# Side-chain replacements in a minibinder against molybdopterin-guanine dinucleotide biosynthesis protein A

Target, from Actinomycetes: MTAAIVVAGGRASRLGGADKAAVDIAGRPLVDHVYAALIGCSPVVAVGPDGLARPDVVVVREEPPFGGPVAAVAAALAVLGNADQTWLLACDLPRADRIVRRLDHEPLGDDDGVLLTDAAGRAQWLAGRYRVAALRGALAAIGDPDGASMRRLLRGLRLREVPDLDDASIDLDTPDDIRTYLSTIEGDAHE

Starting binder, 65 residues: LARLIPETAAILERLEAELERIRAENPDSFSGKGDDPPPALLRVYAVYKILWHYWRRLREEAARQ

Structure prediction before any mutation:
Amino acid sequence: MTAAIVVAGGRASRLGGADKAAVDIAGRPLVDHVYAALIGCSPVVAVGPDGLARPDVVVVREEPPFGGPVAAVAAALAVLGNADQTWLLACDLPRADRIVRRLDHEPLGDDDGVLLTDAAGRAQWLAGRYRVAALRGALAAIGDPDGASMRRLLRGLRLREVPDLDDASIDLDTPDDIRTYLSTIEGDAHE
Amino acid sequence: LARLIPETAAILERLEAELERIRAENPDSFSGKGDDPPPALLRVYAVYKILWHYWRRLREEAARQ
Repeated sequence: MTAAIVVAGGRASRLGGADKAAVDIAGRPLVDHVYAALIGCSPVVAVGPDGLARPDVVVVREEPPFGGPVAAVAAALAVLGNADQTWLLACDLPRADRIVRRLDHEPLGDDDGVLLTDAAGRAQWLAGRYRVAALRGALAAIGDPDGASMRRLLRGLRLREVPDLDDASIDLDTPDDIRTYLSTIEGDAHE
Repeated sequence: LARLIPETAAILERLEAELERIRAENPDSFSGKGDDPPPALLRVYAVYKILWHYWRRLREEAARQ
């Protein structure tokens, strides 16, 4: 059984203080697009505000907040239990179903994880699936998770990178991103 | 005491706004793209972390009343 961690963090000031995870995308909160991709995962743990909770999604928070994504991962791992592998996804991935579909066919084998790279070849650390024991070992090795980057957390792990040829890992950070994405799916909606 | 809890919370809110502003100006920092945060963000966060723990201790003390 594969677990899932969804990292939301605090308020998104780039959206005028609005909760980014709650922004309506095609009739549903943005975060619910991510959760829909994770049907069949157990447990599903979201890190962020209480409003992220669903009947099948447990919410935790890093303490203090604003420590960054590594602090969020640490908080989630504390409640993840004995899962062997976990998805690790940002909350602002409207195409998370494409991420999961692409990577679900990639067994880890002896690797510690698998993740997408973008068109520039940059690792998308919050668009992947990882061995839980490897994440816990990496956290122990860095010591203080607050202020750490995902690259610093994961750089010593044995990771397989998969090019994102389908723009699966696009994220929505700004109002312009949202408007652009909505225009794209409006064109697609008559399919 | 009781006045310190809301006064410290107000300072924390201002620091949270500053953290969000710096993140917005550095979109790959603290993101899933893994870029290291700018030193300014780390400096503000260091202060925020200390005050947040102080605020928690005040709340814990008040709860023992």

The binder's two helices meet a target loop running from Glu63 to Gly67, and its second helix also touches target Asp146 and Gly147. The loop joining the helices reaches target Arg122, Trp125, Ser149 and Arg151.

All structures and binding outcomes here are computed by a model, and none is measured. Each trial modifies the reference, the best design so far, and is compared with it.

## 1. Positions 23 and 45

The binder receives lysine in place of Arg23, which has no stable target contact, and aspartate in place of Tyr45, which lies against target Phe66, Gly67 and Asp146. The design is predicted to bind far worse, and the starting binder remains the reference. The model finds no reliable pose. Losing a ring and bringing negative charge near Asp146 is a plausible cause, although the replacements are not tested separately.

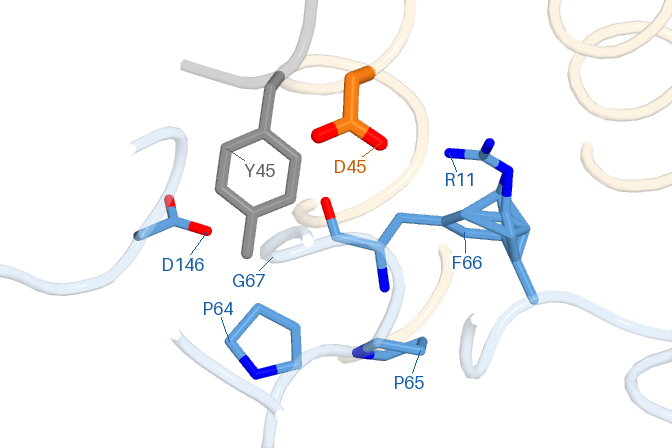
Aspartate in place of Tyr45 near target Phe66, Gly67 and Asp146, with the old side chain gray, the new one orange and target residues blue. Only one of the repeated predictions is pictured each time, with dashes for its possible hydrogen bonds; some don't hold up in repeat predictions, and the text doesn't count them.

## 2. Position 49

Threonine is put in place of binder Lys49, which touches target Pro64 and forms a salt bridge with Asp146. Predicted binding is reduced, and the replacement is dropped. Thr49 still touches Pro64, but this short, neutral side chain cannot make the salt bridge, which probably explains the loss.

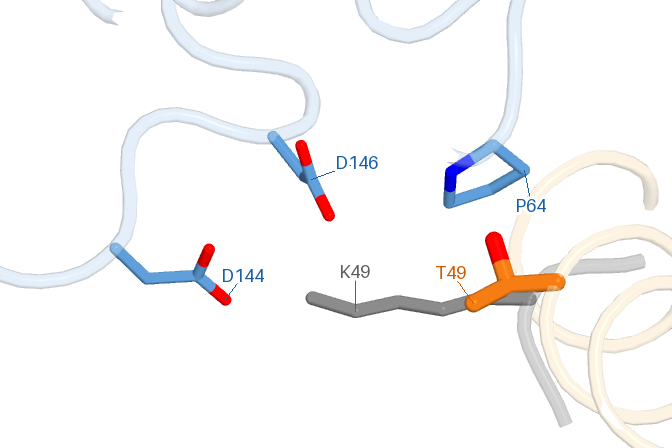
Threonine in place of Lys49, with target Pro64, Asp144 and Asp146.

## 3. Position 16

This trial has alanine in place of Glu16, a first-helix residue resting on target Phe66. Predicted binding is essentially unchanged, so the reference stays. Ala16 also touches Phe66, suggesting that this contact needs neither length nor charge.

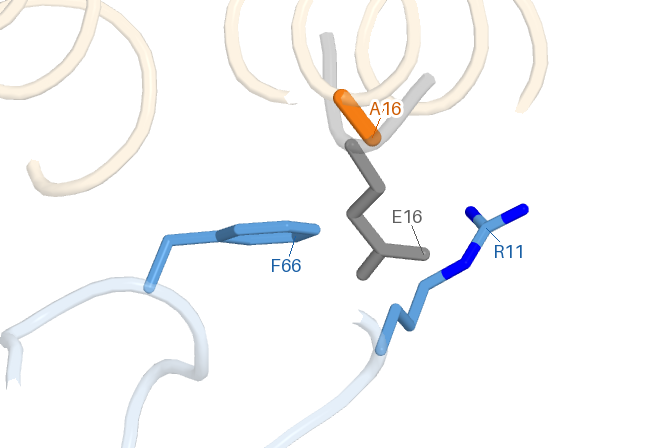
Alanine in place of Glu16, with target Arg11 and Phe66.

## 4. Position 45

Histidine is introduced in place of binder Tyr45, the ring against target Phe66, Gly67 and Asp146. The design is predicted to bind about as well and is not adopted. His45 keeps these contacts and hydrogen-bonds to the backbone of target Pro65 and Phe66. A smaller ring apparently suffices, and the added bonds may only repay the cost of shielding polar atoms from water.

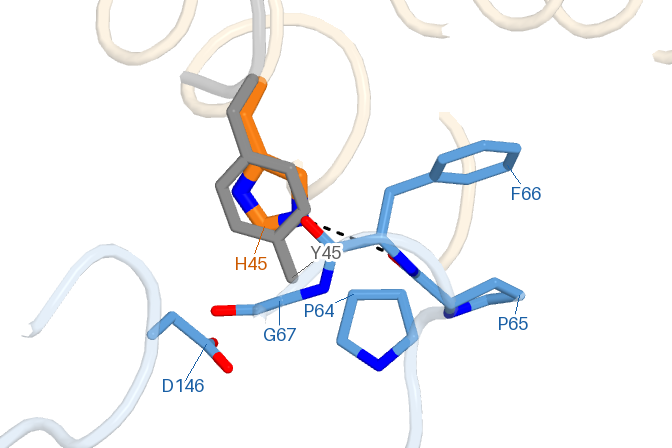
Histidine in place of Tyr45, with target Pro64 to Gly67 and Asp146.

## 5. Positions 23 and 56

Lysine in place of Arg23, which has no lasting contact, accompanies histidine in place of Arg56, which forms a salt bridge with target Glu63. Predicted binding holds level, and the reference is retained. Neither new residue engages the target steadily, so the bridge seems dispensable, though new contacts from binder Tyr45 and Tyr48 may compensate. The tolerance of Lys23 here points to Asp45 as the likelier problem in trial 1.

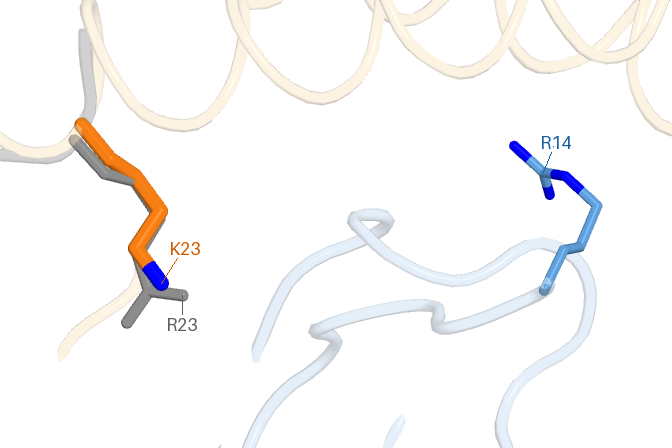
Lysine in place of Arg23, with target Arg14.

## 6. Positions 19 and 32

The binder takes phenylalanine in place of Leu19, which contacts target Phe66, and methionine in place of Gly32, whose backbone hydrogen-bonds to that of target Trp125. By the model, it is about equally likely to bind, and neither replacement is kept. Phe19 only grazes Phe66. Met32 gives up the backbone bond but reaches target Val7, Ala8, Gly9 and Leu126, while binder Asp28 loses its salt bridge with target Arg122. Gains and losses may cancel.

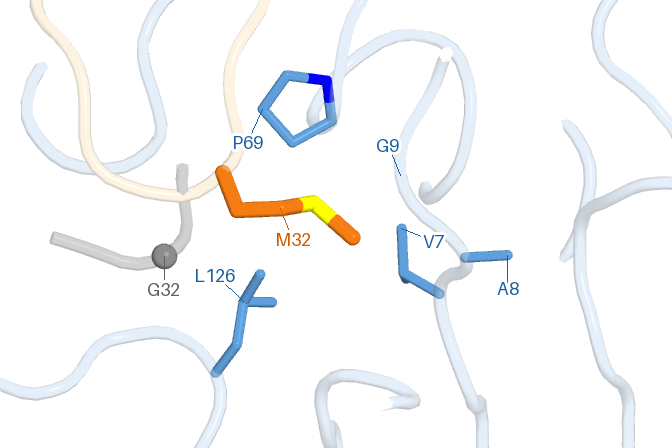
Methionine in place of Gly32, with target Val7, Ala8, Gly9, Pro69 and Leu126.

## 7. Positions 16 and 32

The replacements are tryptophan in place of Glu16, beside target Phe66, and tyrosine in place of Gly32, the backbone partner of target Trp125. The design is predicted to bind worse and is set aside. Trp16 touches target Arg11 and Phe66, while Tyr32 contacts Pro69, Ala90 and Leu126 and hydrogen-bonds to Asp92 and Asp171. However, the pose shifts, the Trp125 bond from position 32 disappears, and binder Leu19 and Glu20 leave Phe66. Either large ring, or both, may displace the binder.

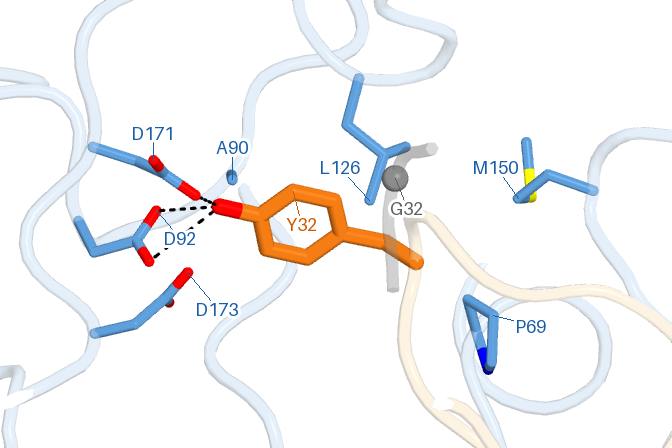
Tyrosine in place of Gly32, with target residues including Pro69, Asp92, Leu126 and Asp171.

## 8. Positions 49 and 52

Arginine goes in place of both Lys49, which contacts target Pro64 and Asp146, and Trp52, which covers target Glu63, Pro64 and Pro65. The model makes this design less likely to bind, and the reference stands. Arg49 leaves Pro64 and forms salt bridges with target Asp144 and Asp146. Arg52 keeps the tryptophan's partners and pairs with Glu63. Exposed salt bridges may be a poor exchange for a broad ring against prolines, but either replacement could be responsible.

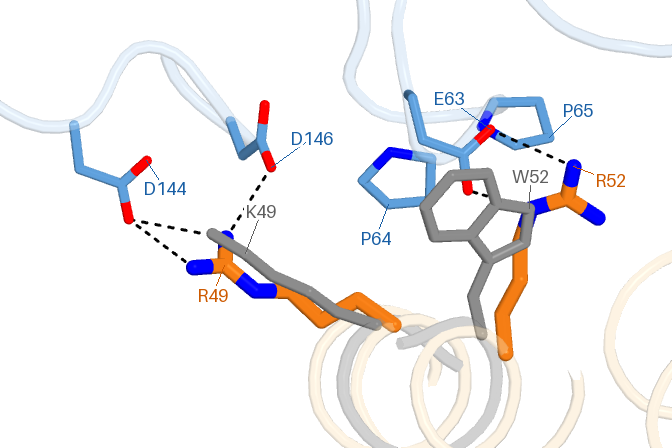
Arginines in place of Lys49 and Trp52, with target Glu63 to Pro65, Asp144 and Asp146.

## 9. Position 48

Leucine is tested in place of binder Tyr48, which lies against target Pro65 and Phe66. Predicted binding is reduced, so tyrosine stays. Leu48 scarcely reaches Phe66, and the binder loop loses its bonds to target Arg122 and Trp125. Hydrophobicity alone seems insufficient here without the ring's reach and flat face.

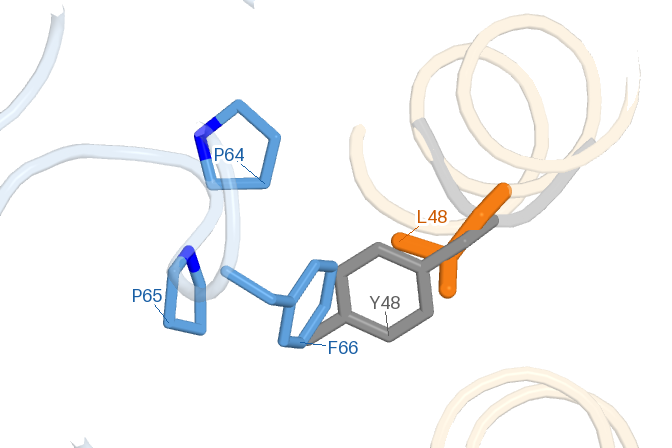
Leucine in place of Tyr48, with target Pro64, Pro65 and Phe66.

## 10. Positions 24 and 36

This design has glycine in place of Ala24, which brushes target Ser13 and Arg14, and proline in place of Asp36, which hydrogen-bonds to target Ser149. Predicted binding is about the same, and the pair is not carried forward. Gly24 has no stable contact, and Pro36 only skims target Ser149 and Arg151. Neither original contact appears essential.

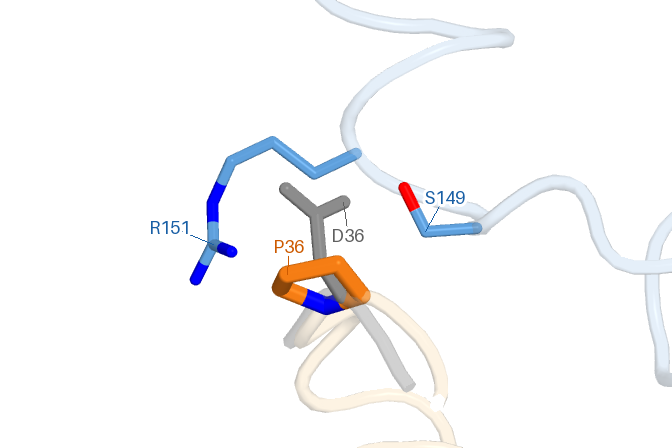
Proline in place of Asp36, with target Ser149 and Arg151.

## 11. Positions 23 and 45

The binder receives glutamine in place of Arg23, which has no stable contact, and phenylalanine in place of Tyr45, which meets target Phe66, Gly67 and Asp146. The design is predicted to bind better and becomes the reference. Gln23 touches Phe66 lightly. Phe45 keeps the tyrosine's contacts, and both it and binder Tyr48 now reach target Pro64. A ring without a hydroxyl may settle more easily on this largely nonpolar loop, but Gln23 could also contribute.

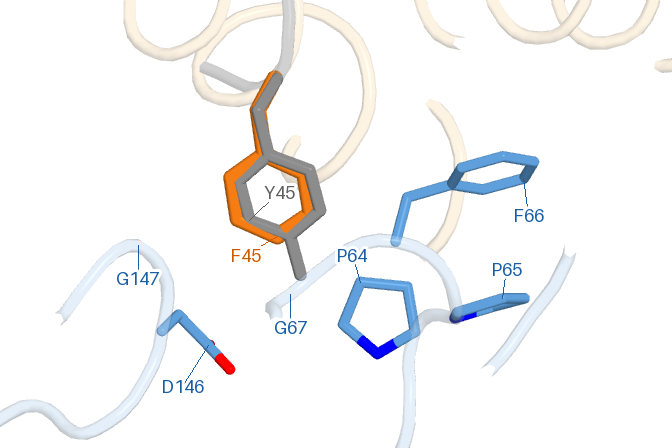
Phenylalanine in place of Tyr45, with target Pro64 to Gly67, Asp146 and Gly147.

## 12. Position 41

Tyrosine is put in place of Leu41, a second-helix residue with no stable target contact. Predicted binding is improved, and this design is the new reference. Tyr41 hydrogen-bonds to the backbone of target Phe66, probably helped by its length and terminal hydroxyl. The binder loop also adjusts: the Gly34 backbone bonds to target Arg151, while Phe30 leaves target Gly67, Gly68 and Pro69.

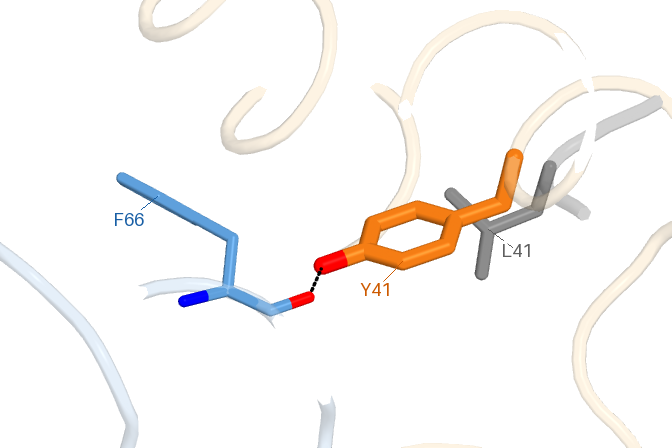
Tyrosine in place of Leu41, with target Phe66.

## 13. Positions 28 and 36

Glycine in place of Asp28 is combined with glutamate in place of Asp36. Asp28 forms a salt bridge with target Arg122, and Asp36 now bonds to target Ser149 and Arg151. The design is predicted to bind about equally well, leaving the reference as it is. Both salt bridges vanish, though Glu36 keeps the Ser149 hydrogen bond and binder Lys33 gains one to target Gln124. These bridges seem to contribute little.

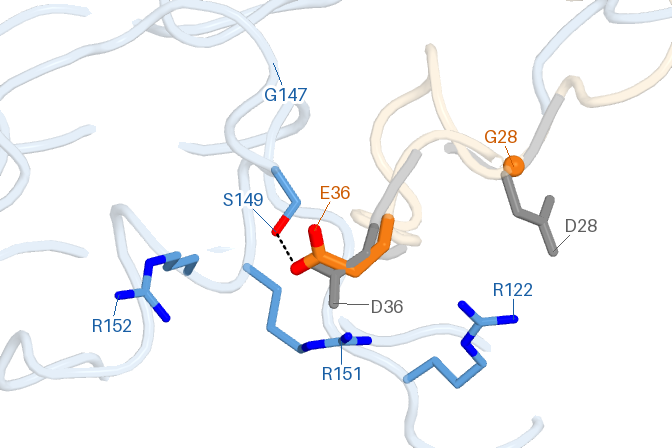
Glycine in place of Asp28 and glutamate in place of Asp36, with target residues including Arg122, Ser149 and Arg151.

## 14. Position 34

Asparagine is introduced in place of binder Gly34, whose backbone hydrogen-bonds to target Arg151. The design is less likely to bind, by the model, and glycine is retained. Asn34 preserves the bond and also rests against Arg151, so the contacts do not explain the result. The loop may depend on glycine's conformational freedom.

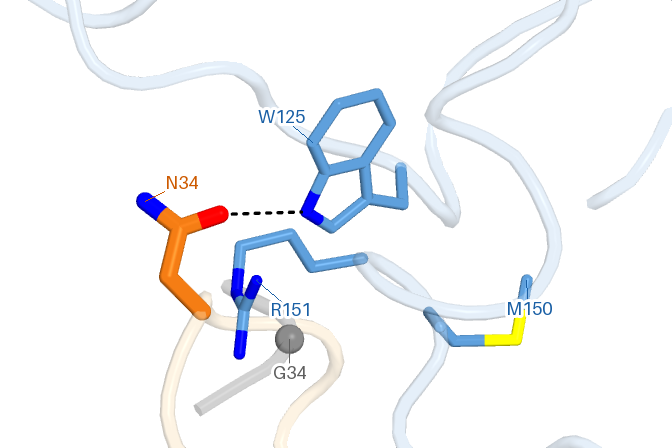
Asparagine in place of Gly34, with target Trp125, Met150 and Arg151.

## 15. Positions 33 and 42

The binder takes glutamate in place of Lys33 and glycine in place of Leu42. Lys33 touches target Arg122, bonds through its backbone to Trp125 and forms a salt bridge with Asp171, while Leu42 rests on target Gly147. Predicted binding is reduced, and both are discarded. Glu33 pairs with Arg122 and bonds to target Gln124, but it loses Asp171 and sits near the like charge of target Asp118. Gly42 loses the Gly147 contact and may weaken its helix. Either replacement could account for the decline.

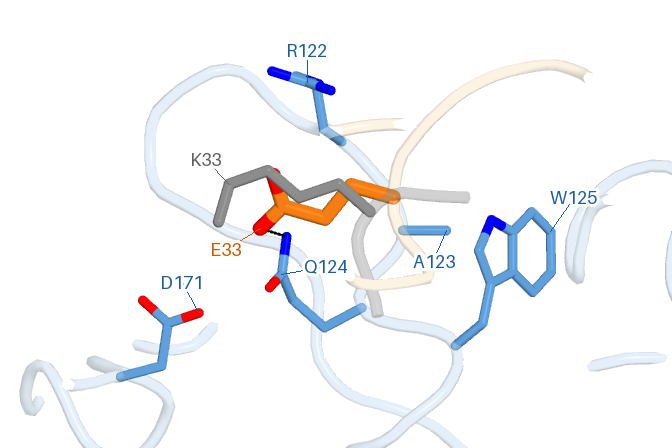
Glutamate in place of Lys33, with target Arg122 to Trp125 and Asp171.

## 16. Positions 16 and 49

This trial has proline in place of Glu16, which touches target Phe66, and arginine in place of Lys49, which contacts target Pro64 and Asp146. The design is predicted to bind worse, and the reference is kept. Pro16 still touches Phe66, and Arg49 keeps Pro64 while bridging to target Asp144 and Asp146. Binder Asp36 loses its bridge to target Arg151. Proline may distort the first helix, but Arg49 also features in trial 8 and cannot be cleared.

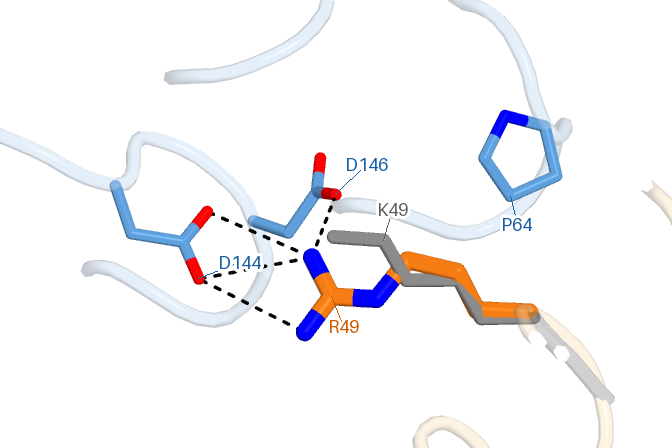
Arginine in place of Lys49, with target Pro64, Asp144 and Asp146.

## The final design

The best design comes from trial 12 and carries Gln23, Tyr41 and Phe45. It is predicted to bind far better than the starting binder, and the model is confident in its interface.

Final binder: LARLIPETAAILERLEAELERIQAENPDSFSGKGDDPPPAYLRVFAVYKILWHYWRRLREEAARQ

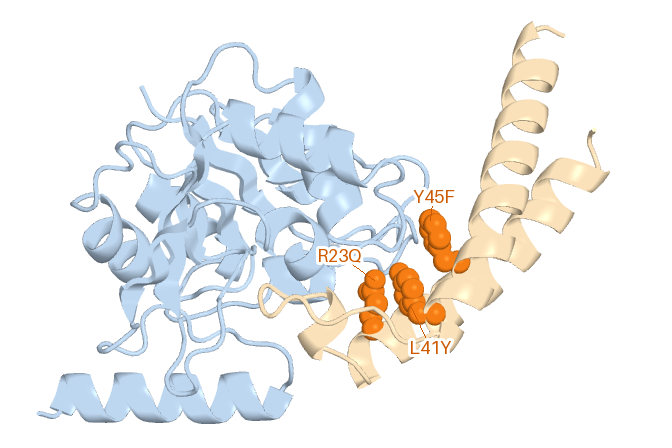
The final complex, with the target pale blue, the binder pale orange and side chains that differ from the start as orange spheres.

## What the target wants from a binder

The predictions favor aromatic side chains on the second helix, facing target Glu63 to Gly67. These are a tyrosine at 41 that reaches the Phe66 backbone, a ring at 45 (phenylalanine in the best design), tyrosine at 48 and probably tryptophan at 52. Lysine at 49 suits target Asp146. In the binder loop, they favor glycine at 34 and, less certainly, glycine at 32 and lysine at 33, near target Trp125 and Asp171. Position 16 accepts alanine, and the salt bridges from 28, 36 and 56 appear optional.

The predictions disfavor leucine at 48, threonine at 49 and asparagine at 34. Paired replacements also caution against aspartate at 45, glutamate at 33, arginine at 49 or 52, large rings at 16 or 32, and helix-weakening residues at 16 or 42. Extra salt bridges alone are no guarantee of better predicted binding.